Tuning a minibinder against a plant leucine-rich repeat protein

The starting design is a 73-residue helical minibinder that lays its second and third helices across a loop-rich patch of its target, a leucine-rich repeat-containing N-terminal plant-type domain-containing protein from the Brassicaceae. All structures and binding outcomes here are computed predictions, and none comes from an assay.

Target sequence (possibly a single domain): MSSPQLSKLDFSYNDFSGHIFQGLGRCLRLSVLRAGFNNLSGEIPSDIYNLSKLEQLFLPANQLTGKIDNNITRLKKLTSLELYFNHLEGEIPMDIGKLSSLQLHINNLTGLRALAF

Starting binder sequence: PTVEERFEEFIERYEEAKAQLDATDDPDEKEELVEALGDNFVERVRGLGTSEEKEELHDRQIEYWNDFVRAAQ

Backbone model:
């Protein structure tokens, strides 16, 4: 699971349940994390924000809860963020516009309804 | 069911929901329509067999979904 050479991880469109794997933040080369359309629950683990090379975070259609953490702005290389069809709450972080490379794909955050910046 | 059949079913639901969306100014009713179409979107993707089929249907539905959400604002 935690491979230092792993750059892309995609297990979307499966029936995985449970929480997002704690420790993905140790996969420091990870540029793509896709786990959409599963039955994942809980909050996005805070160690995800250590993935300074992450370009794509694709997690729609799970049972994720909690807020979009302000630490999302630490992902300076992020260009795609897709979180729709979850149970996320709260507001989109005010500083998300500082991610100058981000082409935001937040089309519908149930409870947030925010569109891309 | 095939990707094509699931996509056609989504389009039917989209058109029904769009007609209701166009007929209302009630923000609560608009939110209910968005939630219902979103649930349908996800249900149809999950109903296919392979990950490739699911991804194809997701890709075909997403622009209709984006347009619907934009229209509901």
């Amino acid at each position: 699971m935690s491979s230092p050479q792993l750059s892309k991880l995609d297990f979307s469109y499966n029936d995985f349940s449970g929480h997002i794997f704690q420790g993905l933040g140790r996969c420091l080369r990870l540029s793509v994390l896709r786990a959409g359309f599963n039955n994942l629950s809980g909050e996005i683990p805070s160690d995800i924000y250590n993935l300074s090379k992450l370009e794509q975070l694709f997690l729609p259609a799970n049972q994720l809860t909690g807020k979009i953490d302000n630490n999302i702005t630490r992902l300076k290389k992020l260009t795609s963020l897709e979180l729709y069809f979850n149970h996320l709450e709260g507001e989109i972080p005010m500083d998300i516009g500082k991610l100058s490379s981000l082409q935001l794909h937040i089309n519908n955050l149930t409870g947030l309804r925010a569109l891309a910046f | 069911p095939t990707v094509e059949e699931r996509f056609e079913e989504f389009i039917e639901r989209y058109e029904e929901a769009k007609a209701q969306l166009d007929a209302t100014d009630d923000p609560d009713e608009k939110e209910e329509l968005v939630e219902a179409l979103g649930d349908n979107f996800v249900e149809r993707v999950r109903g296919l067999g392979t990950s490739e089929e699911k991804e194809e249907l997701h890709d075909r539905q997403i622009e209709y979904w984006n347009d619907f959400v934009r229209a509901a604002q």

From helix 2, the binder's F41, V42 and V45 cover a hydrophobic surface made of the target's Y13, F37, A61 and F85. Binder R46 hydrogen-bonds to the target backbone, and binder E35 pairs with target R113. From helix 3, S51, K54, E55 and H58 surround target Y13, while I62 and W65 lean on target Y84 and F85, respectively.

Each design is compared with the parent sequence, meaning the best one so far. Edits always refer to the binder.

Q: Would the V42N/K54R/E55H design be predicted to bind better or worse than the parent sequence?

A: Far worse, with no dependable pose. In the parent, V42 nestles against target F37, A61 and F85, a greasy spot likely to suit a polar asparagine poorly. K54 and E55 flank target Y13, and histidine cannot keep E55's salt bridge to target R34. The three effects cannot be separated.

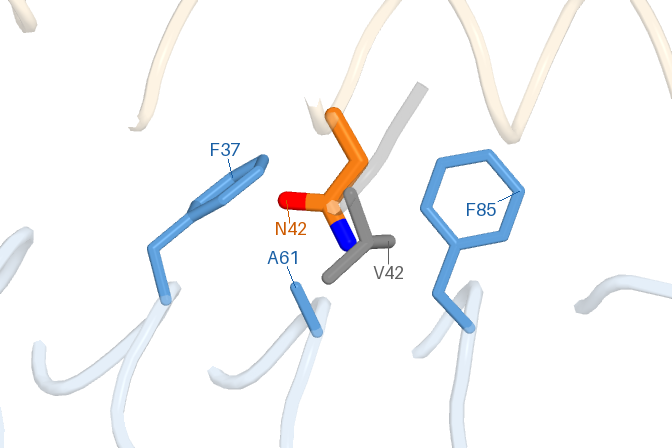
V42N near target F37, A61 and F85, with the old side chain gray, the new one orange and target residues blue. Dashes in these pictures mark polar contacts in a single prediction; only those that persist from model to model count as bonds in the text.

Q: Is predicted binding preserved with V34T/F41W?

A: No, it is greatly reduced, and the binder's placement becomes uncertain. Binder V34 has no lasting contact, but F41 lies against target F37 and F85. Tryptophan may be too large there, although threonine could also unsettle helix 2.

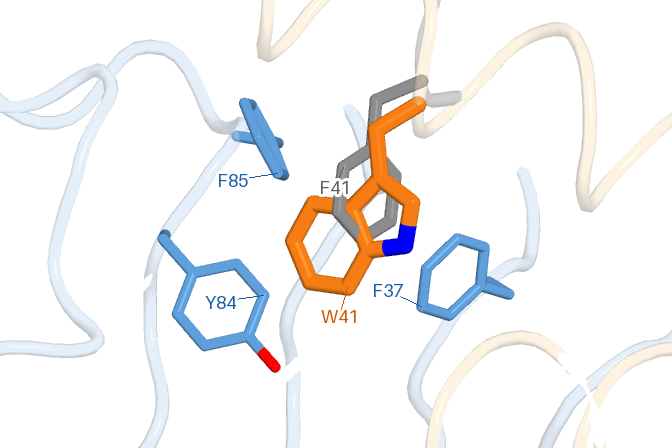
F41W beside target F37, Y84 and F85.

Q: Were the binder to carry R46K/E55Q, how would it be expected to fare?

A: Likely better than the parent. K46 keeps arginine's hydrogen bonds to the backbone of target N38 and A61, adds one to target N39, and rests against target F37 and A61. The slimmer lysine seems to fit this loop more closely. Q55 stays on target Y13 but gives up the salt bridge to target R34, which thus looks dispensable. Binder V42 and V45 lose touch with target F37 and Y13, respectively. Both edits enter the parent sequence.

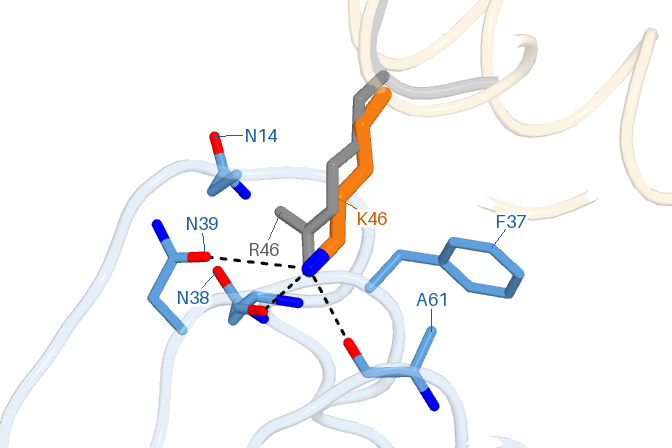
R46K among target N14, F37, N38, N39 and A61.

Q: Would V42T/Q55L/R70F help or hurt the modelled interaction?

A: Hurt, badly, leaving no reliable complex. Threonine has valine's shape but brings a hydroxyl toward nonpolar target A61 and F85. Leucine removes the polar amide beside target Y13, and binder R70 has no regular partner to lose. Either interface edit could be responsible.

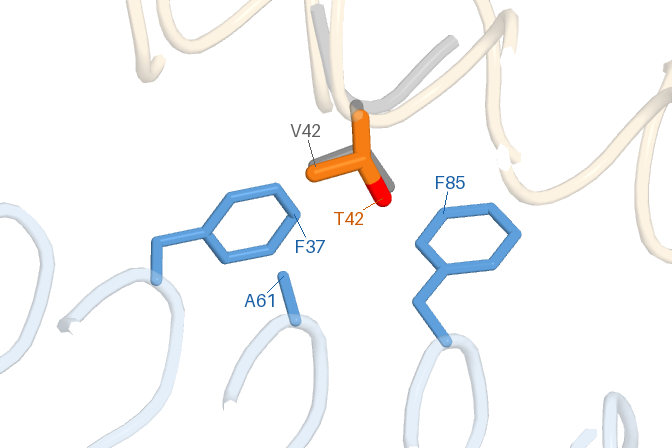
V42T facing target F37, A61 and F85.

Q: Which direction does predicted affinity move with F41T/V69A?

A: Downward. T41 only grazes target F85, where phenylalanine covered both F85 and F37, and A69 loses valine's contact with target T110. Neighbors pick up some hydrophobic contacts, but binder K46 lets go of target A61 and binder H58 loses its hydrogen bond to target Y13. The smaller side chains probably leave the interface underfilled.

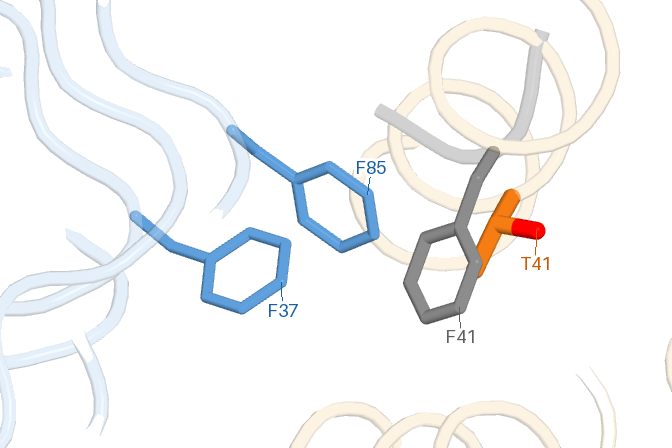
F41T next to target F37 and F85.

Q: How does G38L/Q55W fare in the prediction?

A: It fares far worse, and no convincing pose emerges. Binder G38 just brushes target F85, and Q55 sits against target Y13. Both edits add considerable bulk close to the target, so crowding is a plausible cause.

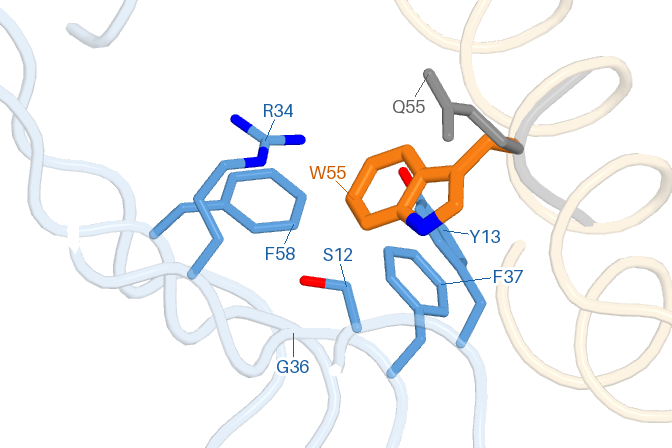
Q55W laid onto the earlier design's pose, near target Y13, R34, F37 and F58.

Q: Should G38D/N66Y/V69L bind better or worse than the parent sequence, as computed?

A: Much worse, with the docking left in doubt. Aspartate puts a charge where glycine skirts the ring of target F85. On helix 3, N66 lightly meets target T110 and V69 rests on it, and their larger replacements may not fit together.

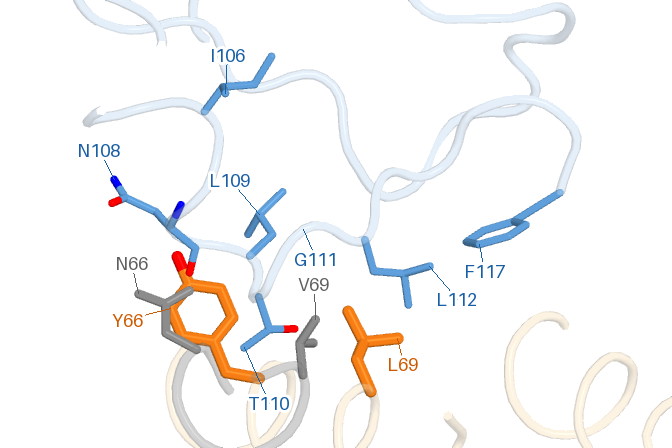
N66Y and V69L near target N108, T110, L112 and F117.

Q: Does Y14S/Q61L/N66A preserve predicted binding?

A: It preserves and improves it. Binder positions 14, on helix 1, and 61, on helix 3, make no sustained target contact before or after. A66 now sits against target F117, whereas asparagine only skimmed target T110. The pose shifts, and binder F41 comes away from target F37. A small, helix-friendly alanine may let helix 3 settle differently, though the other edits could act indirectly. All three are carried forward.

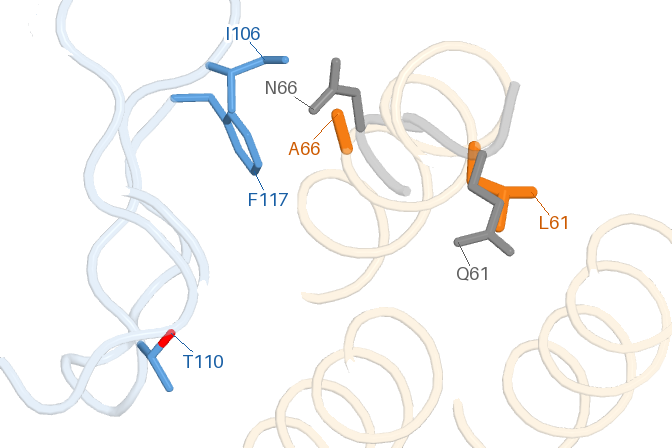
N66A and Q61L, with target I106, T110 and F117.

Q: With E35P/F41S, how would the binder fare in the model?

A: Likely far worse than the parent, without a trustworthy pose. Binder E35 no longer holds a target partner, but proline tends to break a helix. Serine also removes the ring that F41 sets against target F85. Either could undermine helix 2 at the interface.

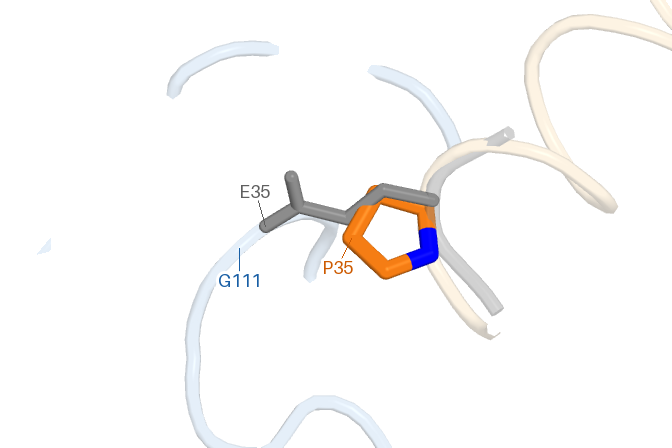
E35P laid onto the earlier design's pose, near target G111.

Q: Is K54E/A72Y expected to help or hurt?

A: Hurt, severely, and the binder finds no clear placement. In the parent, K54 lies along target Y13 and forms a salt bridge with target D15, which glutamate would be expected to repel. Binder A72 has no persistent contact, making the charge reversal the more obvious suspect.

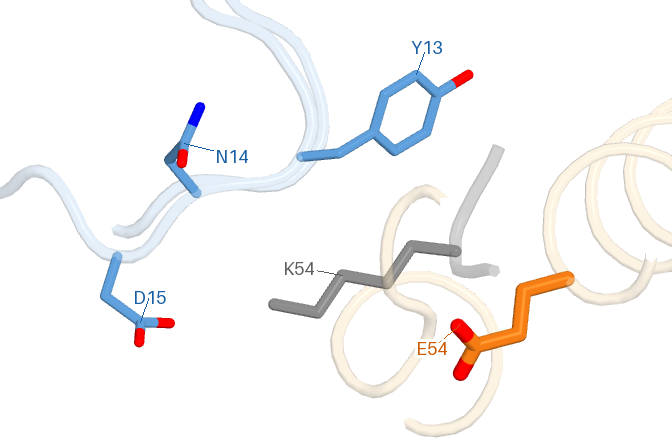
K54E laid onto the earlier design's pose, by target Y13, N14 and D15.

Q: Where does computed affinity go with V42I/K46E?

A: Sharply downward, with no credible pose. K46 donates hydrogen bonds to target N39 and the backbone of target N38 and A61, a job glutamate cannot do. Isoleucine keeps position 42 hydrophobic, but its extra carbon may crowd target A61 and F85.

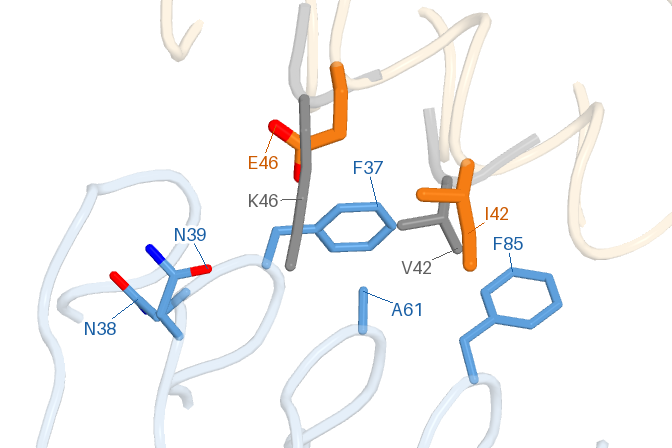
K46E and V42I opposite target F37, N38, N39, A61 and F85.

Q: Briefly, how is Q55M/V69T predicted to compare with the parent sequence?

A: It fares much worse, and its binding mode is unresolved. Methionine removes the amide next to target Y13. Binder V69 now rests on target L115 and F117, where threonine's hydroxyl may be unwelcome. These modest changes do not readily explain so large a drop.

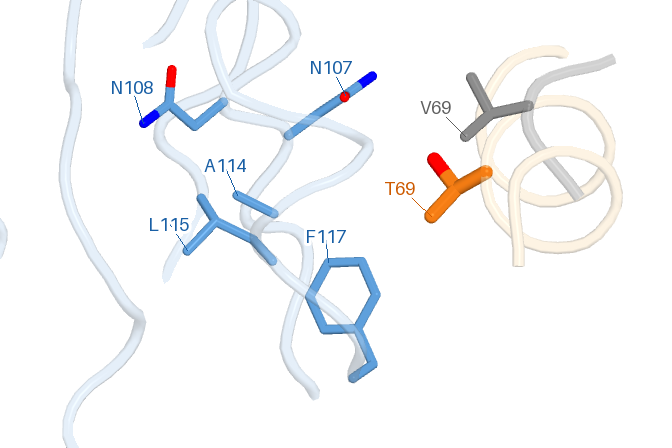
V69T near target N107, N108, L115 and F117.

Q: Would K54R/W65Y be expected to bind better or worse?

A: Better than the parent. R54 keeps lysine's contact with target Y13 and its salt bridge to target D15. Y65 stays on target F85 but drops tryptophan's contact with target F117. The smaller ring may sit more comfortably, though the contacts alone do not explain the gain. Both edits join the parent sequence.

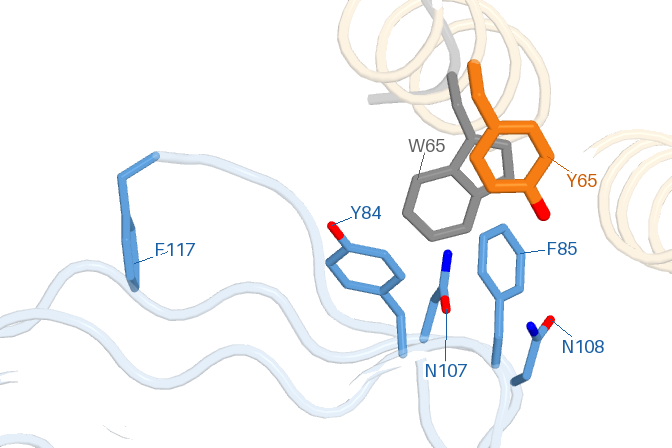
W65Y among target Y84, F85, N107, N108 and F117.

Q: Is modelled binding preserved with E35Q/G38R?

A: No, it is greatly reduced. Q35 loses glutamate's faint contact with target N108, while R38 presses against target F85 and N108, where glycine hardly reached F85. Added contact need not help: a long, charged side chain may be costly in this narrow space.

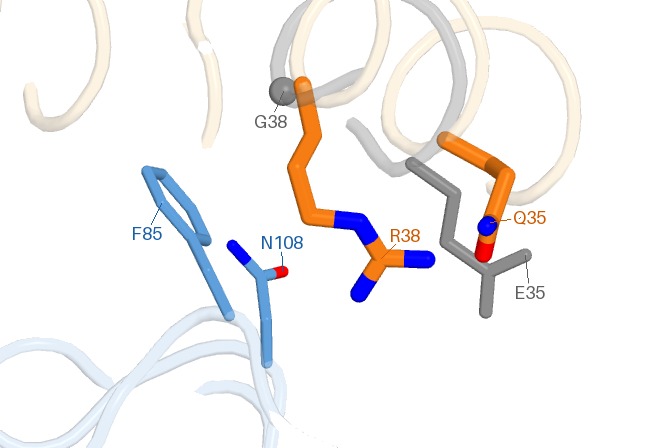
G38R and E35Q beside target F85 and N108.

Q: Were the binder to carry A19E/R54K, what would the prediction be?

A: Likely on par with the parent, which stays unchanged. Position 19, on helix 1, remains clear of the target. K54 engages target Y13 and D15 just as arginine does, and binder E31 gains a salt bridge to target R113. Either positive residue seems to serve at 54, hinting that W65Y supplied the earlier gain.

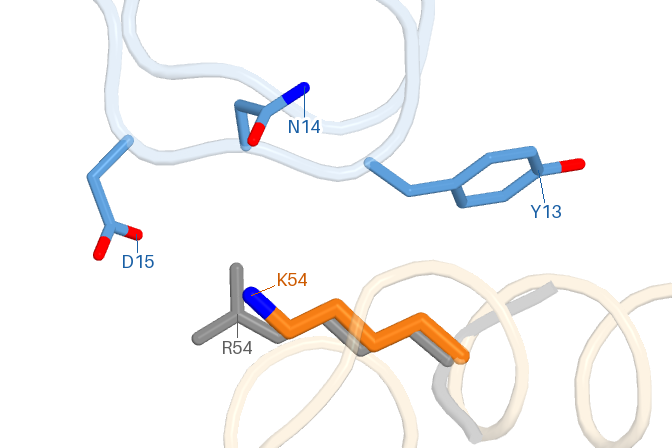
R54K with target Y13, N14 and D15.

Q: Would E31M/A72F help or hurt predicted binding?

A: Neither, really, so the parent sequence stands. M31 brushes target L112, where glutamate had no consistent partner. F72 leans on target L115, replacing A72's backbone hydrogen bond to target R113. These exchanges at the rim appear to matter little, or to cancel.

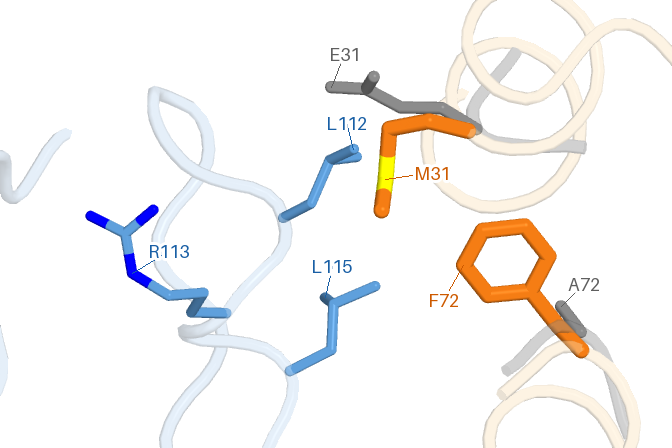
E31M and A72F near target L112, R113 and L115.

Q: Which way does expected affinity move with E8A/R44L/I62L?

A: Steeply downward, and no firm pose remains. Of the three, only I62 regularly meets the target, at Y84, and leucine's different branching may spoil that fit. Removing the charges of binder E8 and R44 could instead disturb the binder's own fold.

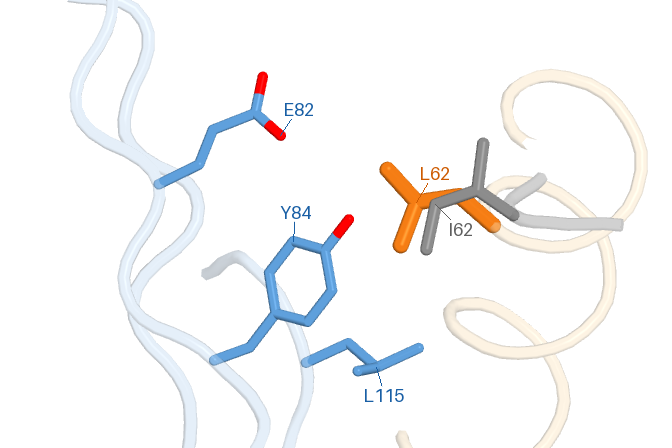
I62L near target E82, Y84 and L115.

Q: In short, how does Y65F/R70W fare as computed?

A: It fares far worse, with its position on the target uncertain. Phenylalanine keeps the ring that Y65 places on target F85 but lacks the hydroxyl. Tryptophan replaces a charged residue that has no stable target contact. The parent's contacts leave the loss unexplained.

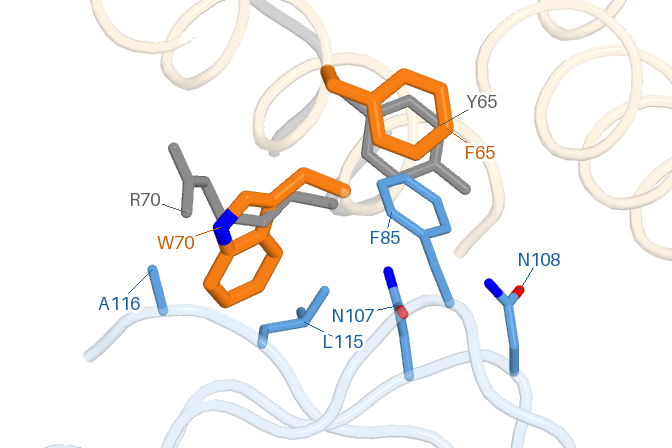
Y65F and R70W laid onto the earlier design's pose, with target F85, N107, N108, L115 and A116.

The best design overall is the one reached with K54R/W65Y. It carries Y14S/R46K/K54R/E55Q/Q61L/W65Y/N66A, has a confidently modelled interface, and is predicted to bind far better than the start.

Final binder sequence: PTVEERFEEFIERSEEAKAQLDATDDPDEKEELVEALGDNFVERVKGLGTSEERQELHDRLIEYYADFVRAAQ

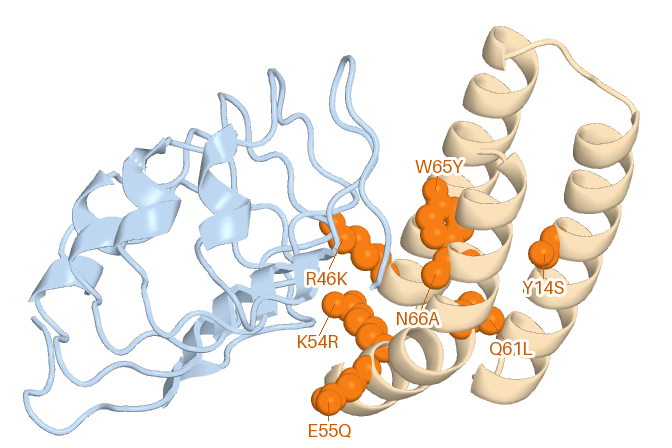
The whole final complex, with the target pale blue, the binder pale orange and the side chains that differ from the start as orange spheres.

For this target, the predictions favor a closely fitted hydrophobic center with polar anchors around it. On helix 2, that means phenylalanine at 41 against target F37 and F85, valines at 42 and 45, and glycine at 38. Lysine at 46 supplies hydrogen bonds to the target's N38, N39 and A61.

On helix 3, they favor lysine or arginine at 54 to pair with target D15, and S51 and Q55 alongside target Y13. Binder H58, never edited, hydrogen-bonds to target Y13 and Y84 and lies against target F37 and F58. Isoleucine at 62 covers target Y84, tyrosine at 65 covers target F85, and the best design has alanine at 66 and valine at 69.

The predictions argue against negative charge at 46 or 54, side chains added at 38, resizing 41, replacing V42 or V69, hydrophobic residues at 55, and proline within helix 2. Positions 19, 31 and 72 look more forgiving. Because every design combines edits, these preferences for single positions remain inferences.